# Fitting a minibinder to a DUF1844 protein

An arginine on one of the target's helices marked this binding site, offering a positive charge, hydrogen-bond donors and a long carbon stem to lean against. Nearby lay a hydrophobic patch bordered by more charged side chains. The target was a DUF1844 domain-containing protein from a Planctomycetota bacterium, and its partner was a helical minibinder of 93 residues.

Target sequence: MAASDPGMPDPADAQPRTMTFLTFLRGLANEALIQFGSIPHPLTGERSVNLPYAAATVEILGILLDKSEGRRTPEEDEYLRTVVKSLGERLAKARAESAGTP

Starting binder: GLADRVERTLAAEPGGPVQPVDLVFLVDDHLSDAGDDTPTARVEAIATALSAAARYAERHGVAYDRRQAVRVFASVNVDDPDVVDELRRRYLN

Predicted starting complex, target first:
Amino acid sequence: MAASDPGMPDPADAQPRTMTFLTFLRGLANEALIQFGSIPHPLTGERSVNLPYAAATVEILGILLDKSEGRRTPEEDEYLRTVVKSLGERLAKARAESAGTP
Amino acid sequence: GLADRVERTLAAEPGGPVQPVDLVFLVDDHLSDAGDDTPTARVEAIATALSAAARYAERHGVAYDRRQAVRVFASVNVDDPDVVDELRRRYLN
Repeated sequence: MAASDPGMPDPADAQPRTMTFLTFLRGLANEALIQFGSIPHPLTGERSVNLPYAAATVEILGILLDKSEGRRTPEEDEYLRTVVKSLGERLAKARAESAGTP
Repeated sequence: GLADRVERTLAAEPGGPVQPVDLVFLVDDHLSDAGDDTPTARVEAIATALSAAARYAERHGVAYDRRQAVRVFASVNVDDPDVVDELRRRYLN
């Protein structure tokens, strides 16, 4: 990074990346997109739709939203709320499209 | 607005490359809040998010592959051909 923010570590001095709550949440969000068939599976390169698994992953994110209430940084809070809302709406659309096609 | 949310989201993990899927979620949330998710509104929101990411990446010297971000947006919107066709016309020709 060419510039640093006040109170933020210089990226050149940053520790090796470790698992953070944001990184963990991003992993779950990516898993849901794979299960929706929205992005290809990273190991096979294939797209497939598995709505029950996508629904389970969205449910897990909702549980995390509930169980981490009051313990999130502002950044973690915004990310988790955004992802749960976005994926929930995509799940509802996918279910409606499946129900509407005989 | 959306541009400000993109900057805040990218700044939450400074120094890392722009993650296009984060832009997907922000666009979805923006359109949901606006109550207006037409193909036109979605393409404009995507354009706003892509531009904000590009400005952030240039300002902070982080990796950003805009063509890949456009491909991700086309992929997650594959069921809306009006969106996909317009993204391809704008960004992938």

All structures and binding outcomes here were computed, not measured.

In the starting model, the binder's second helix lay across the hydrophobic patch, between that arginine, Arg26, and the target's Arg90. The binder's first and fourth helices added contacts on the flanks.

## Design 1: E13R

E13R left predicted binding about unchanged. In the loop after the binder's first helix, Glu13 had formed a salt bridge with the target's Arg26, hydrogen-bonded to Thr23 and rested against Leu22. Arg13 gave these up and put a positive charge near Arg26. That the reversal cost so little suggested this loop contact contributed little at this stage. The starting design was retained.

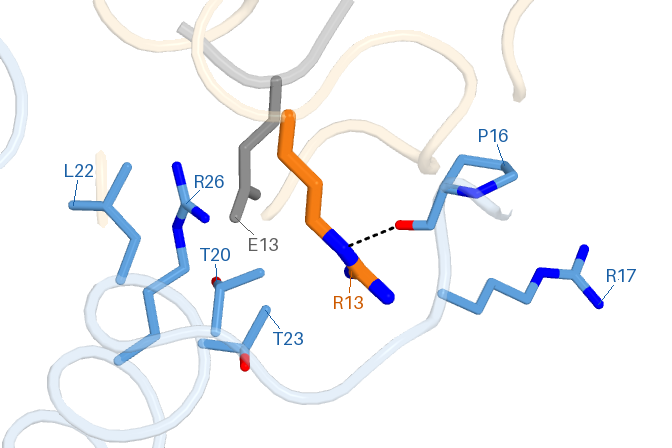
E13R, with the old side chain in gray, the new one in orange, and target residues including Leu22, Thr23 and Arg26 in blue. Throughout, dashed lines are the polar contacts of just the one model drawn; only those that persist from model to model count as bonds in the text.

## Design 2: E13S + V24R

E13S + V24R made a far poorer predicted binder. Serine could not reproduce Glu13's salt bridge to the target's Arg26, while Val24, on the binder's second helix, had only grazed the target's Arg90. The variant could not be placed reliably. Since position 13 had tolerated arginine, repulsion between Arg24 and Arg90 was a plausible cause, though neither edit was tested alone.

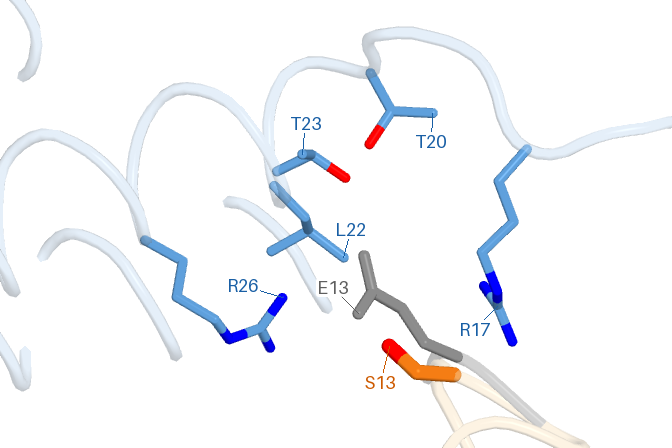
E13S laid onto the earlier design's pose, near the target's Leu22, Thr23 and Arg26.

## Design 3: D22R + D28E

With D22R + D28E, the design became a much poorer predicted binder. Both aspartates sat on the binder's second helix: Asp22 paired with the target's Arg26 and hydrogen-bonded to Tyr79, and Asp28 did likewise with Arg90 and Ser86. No dependable arrangement emerged for the variant. Arg22 would face a like charge, and Glu28 might overshoot its partners, so either could have been responsible.

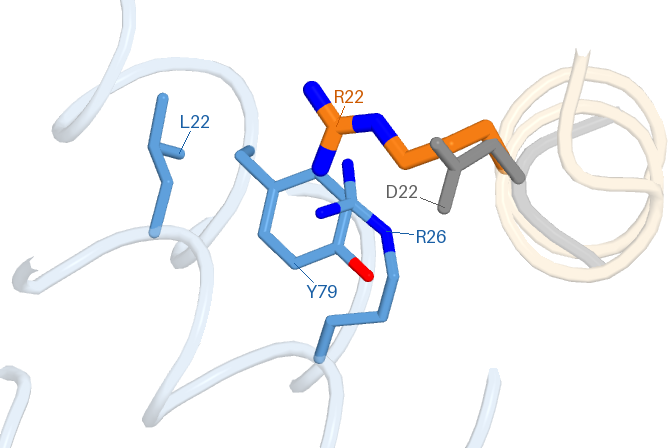
D22R overlaid on the earlier pose, with the target's Leu22, Arg26 and Tyr79.

## Design 4: F25R + L26D

A far poorer predicted binder came from F25R + L26D. Midway along the binder's second helix, Phe25 had nestled among the target's Ala29, Leu33, Val83, Ser86 and Leu87, while its neighbor Leu26 just brushed the target's Thr82. The new binding mode was uncertain. Burying arginine in a greasy patch would strip water from its charge with little compensation, although Asp26 may also have hurt.

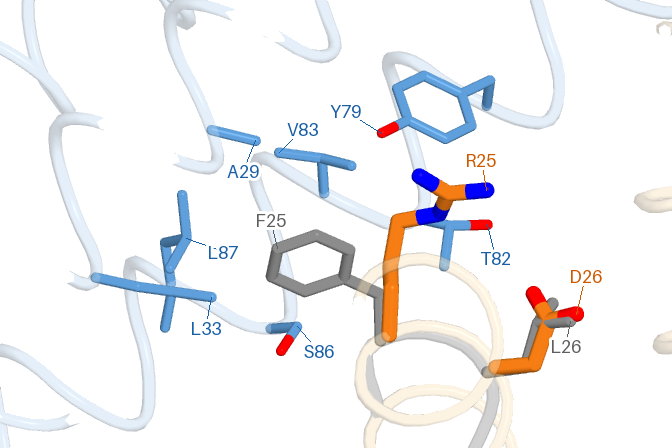
F25R + L26D placed on the earlier pose, among target residues including Ala29, Leu33, Thr82, Val83 and Leu87.

## Design 5: Q19K + D22F

Q19K + D22F was a much poorer predicted binder than the starting design. The binder's loop residue Gln19 had lain at the fringe of the target's Arg26, the salt-bridge partner of Asp22. The edits removed a negative charge and added a positive one around that arginine, probably a bad exchange, but the model was too uncertain to establish new contacts.

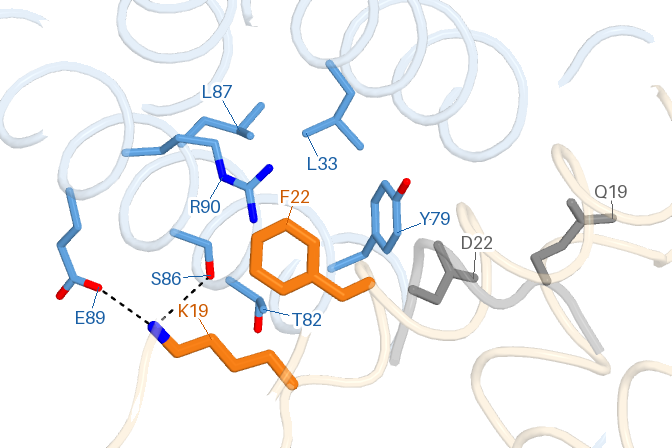
Q19K + D22F, shown with target residues including Leu33, Tyr79, Ser86 and Arg90.

## Design 6: D22I

D22I gave a poorer predicted binder. Isoleucine could offer neither the salt bridge to the target's Arg26 nor the hydrogen bond to Tyr79, and its placement was unresolved. This edit isolated position 22. Consistent with the arginine and phenylalanine variants, it suggested that the spot favored a negatively charged hydrogen-bond acceptor.

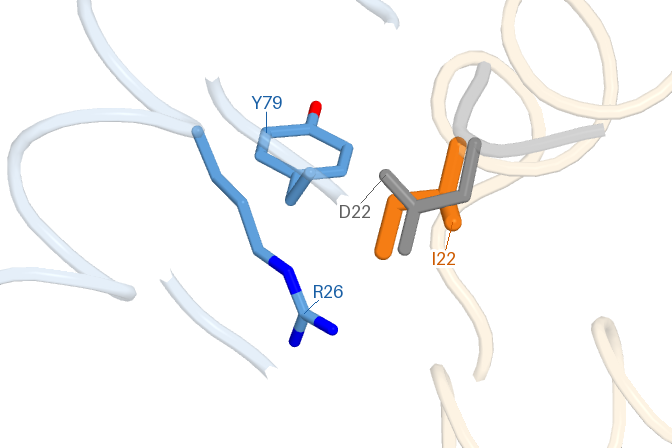
D22I beside the target's Arg26 and Tyr79.

## Design 7: L10P + V21Q

L10P + V21Q produced a far better predicted binder and became the best design so far. Leu10, in the binder's first helix, had made no lasting target contact, whereas Pro10 leaned on the target's Glu75 and hydrogen-bonded to Arg26 through its backbone. On the second helix, Gln21 kept valine's contact with the target's Leu33 and also reached Asn30, a suitable neighbor for an amide.

In exchange, the binder's Ala12 left the target's Glu75, and Glu13 lost its contacts with Leu22 and Thr23. The gains apparently outweighed these losses, but the credit could not be divided between the edits. Both were carried forward.

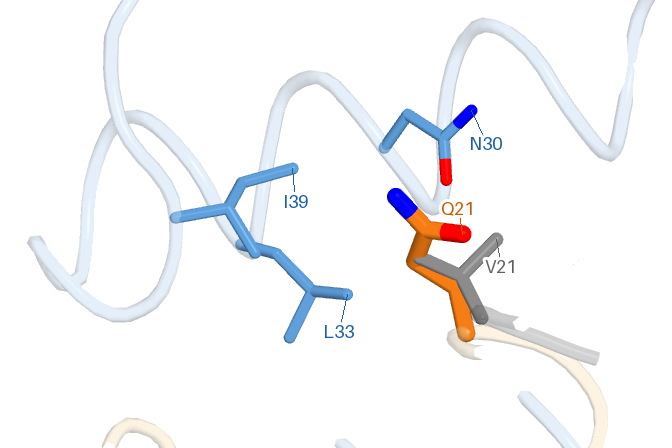
V21Q with the target's Asn30, Leu33 and Ile39.

## Design 8: S75Y

S75Y turned the best design so far into a much poorer predicted binder. On the binder's fourth helix, Ser75 had hydrogen-bonded to the target's Arg47 and the backbone of Ser38. Tyrosine instead lay against Ser38, Ile39 and Pro40. Its hydroxyl, held much farther out, probably could not reach the same partners, and the ring's packing seemed a poor substitute.

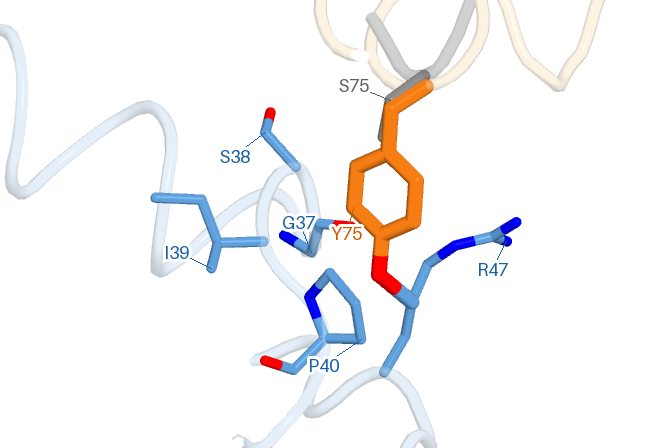
S75Y near target residues including Ser38, Ile39, Pro40 and Arg47.

## Design 9: E13K + Q21L

The pair E13K + Q21L yielded a poorer predicted binder. The binder's Glu13, which in design 7 formed a salt bridge with the target's Arg17, became a lysine with no regular partner. Leu21 kept contact with the target's Asn30 and Leu33 and added Ile39, but the binder's Asp22 lost its hydrogen bond to Tyr79. Extra hydrophobic contact apparently did not repay the polar losses.

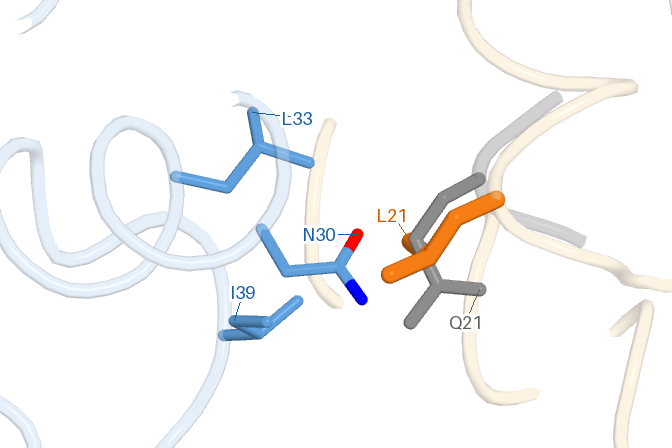
Q21L alongside the target's Asn30, Leu33 and Ile39.

## Design 10: R5I

After R5I, the design was a far poorer predicted binder. From the binder's first helix, Arg5 had made a salt bridge to the target's Glu78 and a hydrogen bond to Thr82. The shorter, uncharged isoleucine only skimmed Glu78, suggesting that this position needed reach and a complementary charge.

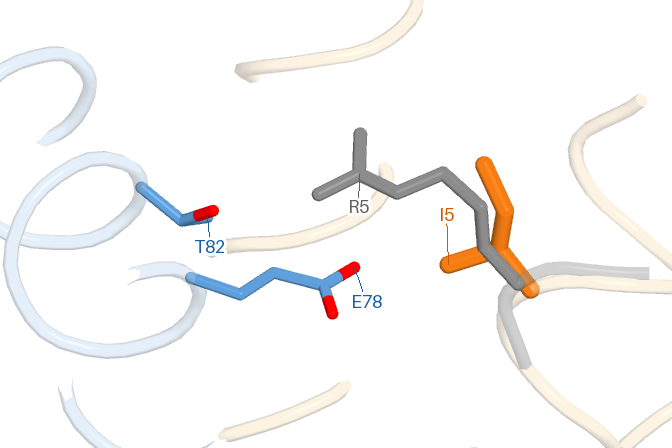
R5I opposite the target's Glu78 and Thr82.

## Design 11: R42L

R42L resulted in a much poorer predicted binder. Arg42, on the binder's third helix, had sat near the target's Arg90, so leucine might have been expected to relieve repulsion. Instead, the variant had no trustworthy position on the target. The contacts did not explain this result.

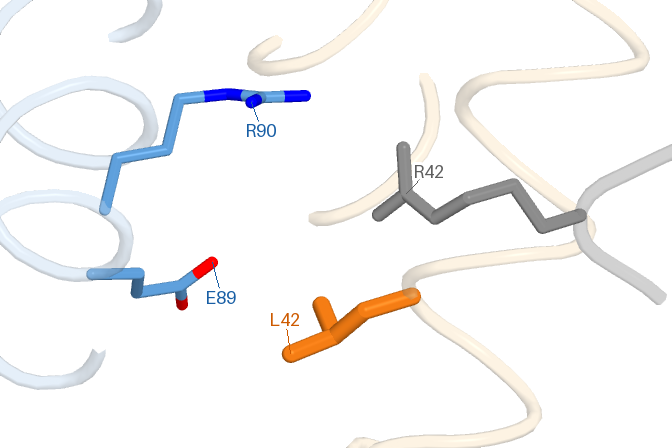
R42L superimposed on the earlier pose, near the target's Glu89 and Arg90.

## Design 12: D28T

D28T was a far poorer predicted binder than the best design so far. The binder's Asp28 had rested against the target's Ser86, hydrogen-bonded to it and paired with Arg90. Threonine's contacts could not be assigned with confidence, but it lacks the charge and is less comfortable in a helix. If the earlier glutamate also did harm, aspartate's length may have mattered along with its charge.

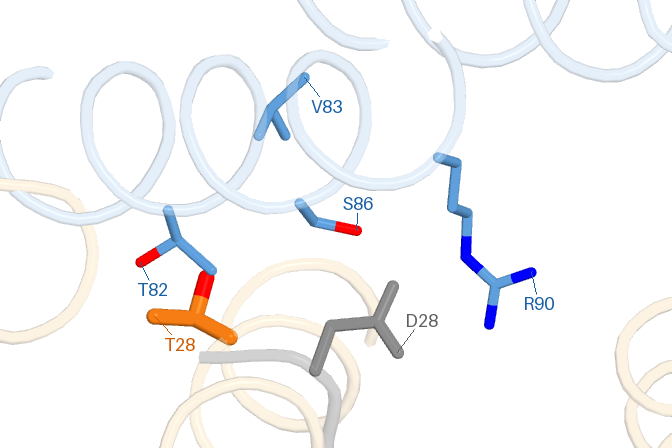
D28T laid onto the earlier pose, with the target's Thr82, Val83, Ser86 and Arg90.

## Design 13: F25Y + V76E

Combining F25Y + V76E gave a much poorer predicted binder. The binder's Phe25 had occupied the hydrophobic patch, here touching the target's Tyr79 too. Val76, on the fourth helix, had sat against the target's Ser38 and Arg90, with a backbone hydrogen bond to the latter. The variant's placement was doubtful. Both edits put polar groups where nonpolar side chains had fitted, and either might have been costly to bury.

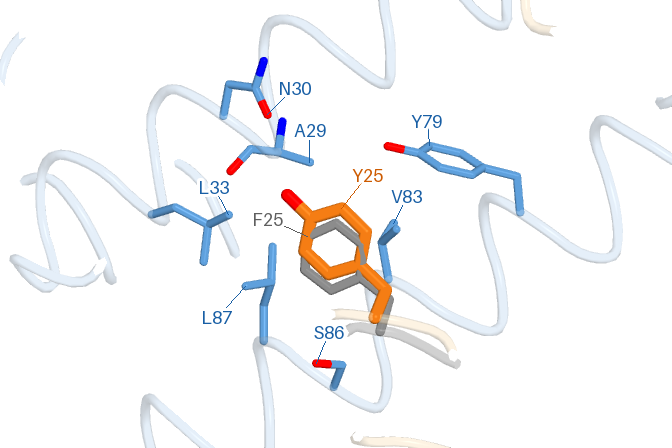
F25Y amid target residues including Ala29, Leu33, Tyr79, Val83 and Leu87.

## Design 14: P10E

P10E made a better predicted binder and was carried forward with Gln21 as the best design so far. Glu10 made only glancing contact with the target's Arg26, giving up proline's backbone hydrogen bond to it and the contact with Glu75. Its neighbors took over: the binder's Thr9 hydrogen-bonded to Arg26 through its backbone and settled against Tyr79, while Ala12 returned to Glu75. The benefit probably came from how this end of the first helix sat, perhaps helped by a negative charge near Arg26.

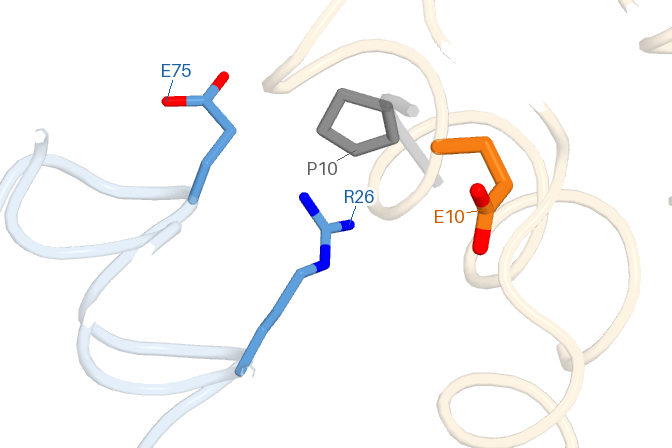
P10E with the target's Arg26 and Glu75.

## Design 15: V24Q + D79R

V24Q + D79R led to a far poorer predicted binder. Gln24 hydrogen-bonded to the target's Arg90, which valine had scarcely reached. In a binder loop, Arg79 replaced a like-charge encounter with the target's Glu97 with a salt bridge. Elsewhere, the binder's Glu13 lost its packing against Thr23 and its hydrogen bond to that residue's backbone. These mixed changes did not account for so large a drop.

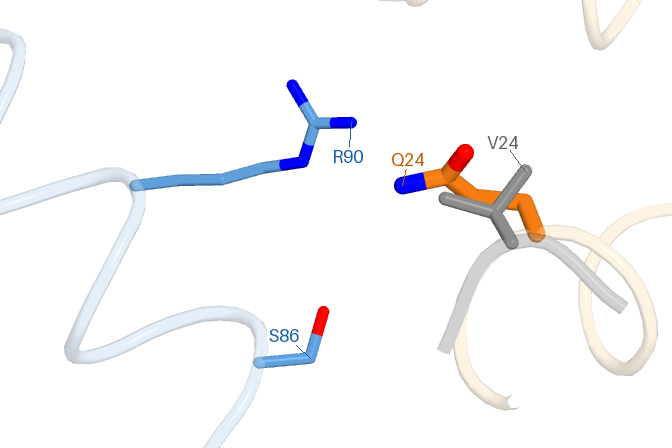
V24Q beside the target's Ser86 and Arg90.

## Design 16: R5Q + D33K

A much poorer predicted binder followed from R5Q + D33K. Gln5 hydrogen-bonded to the target's Glu78 but lacked arginine's salt bridge and its bond to Thr82. On the second helix, Asp33 had paired with the target's Lys85, whereas Lys33 found no steady partner. The binder's Asp29 also lost its bridge to Lys85, although Ser32 gained a hydrogen bond there. Lost charge pairing was the likely cause, in keeping with R5I.

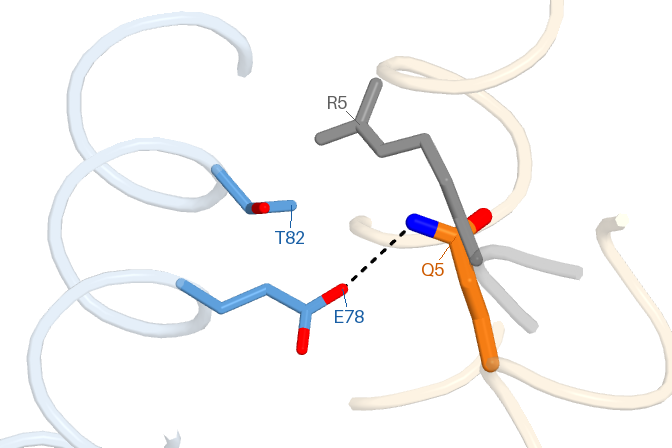
R5Q facing the target's Glu78 and Thr82.

## Design 17: E13F + F25K

E13F + F25K proved a far poorer predicted binder. In design 14, the binder's Glu13 had hydrogen-bonded to the target's Thr20 and Thr23, touched Leu22 and paired with Arg26, while Phe25 covered the hydrophobic patch. No reliable complex emerged. Both replacements looked mismatched, with a nonpolar ring among polar partners and a charge on a greasy surface, but their effects could not be separated.

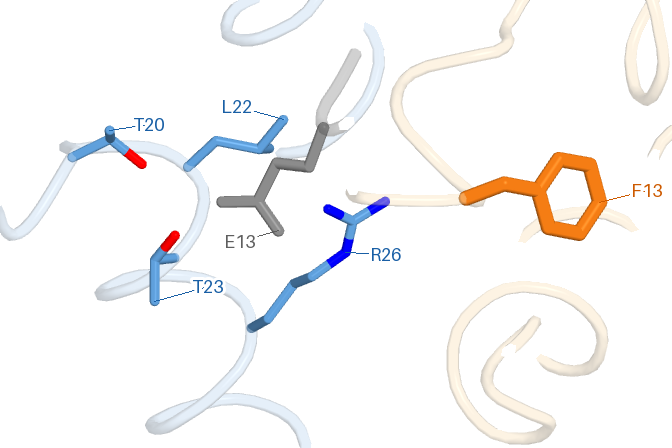
E13F overlaid on the earlier pose, with the target's Thr20, Leu22, Thr23 and Arg26.

## What this target wants from a binder

The overall best was design 14, a far better predicted binder than the start, with a confidently modelled interface. Its net edits were L10E + V21Q, and in its model Gln21 hydrogen-bonded to the target's Asn30 while resting on Leu33.

Final binder: GLADRVERTEAAEPGGPVQPQDLVFLVDDHLSDAGDDTPTARVEAIATALSAAARYAERHGVAYDRRQAVRVFASVNVDDPDVVDELRRRYLN

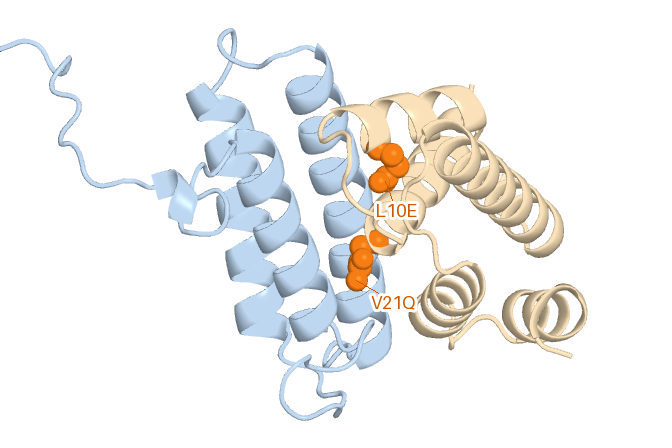
The final complex, with the target in pale blue, the binder in pale orange and side chains that differ from the start as orange spheres.

The predictions favored a hydrophobic center surrounded by well-matched polar groups. Single edits made the clearest case for the binder's long, positive Arg5 opposite the target's Glu78, acidic Asp22 and Asp28 opposite Arg26 and Arg90, and small, hydrogen-bonding Ser75 beside Ser38 and Arg47. Paired edits gave less direct support for the binder's nonpolar Phe25 and Val76, an amide at position 21, and an acid at position 33 facing the target's Lys85. At binder position 10, glutamate was preferred to proline, apparently through its neighbors' contacts.

The predictions argued against putting charge into the hydrophobic patch, trading the key polar contacts for hydrophobic bulk, and assuming that every nearby like charge needed fixing. Both designs that removed such a pairing, at the binder's Arg42 or, alongside another edit, at Asp79, were far poorer predicted binders.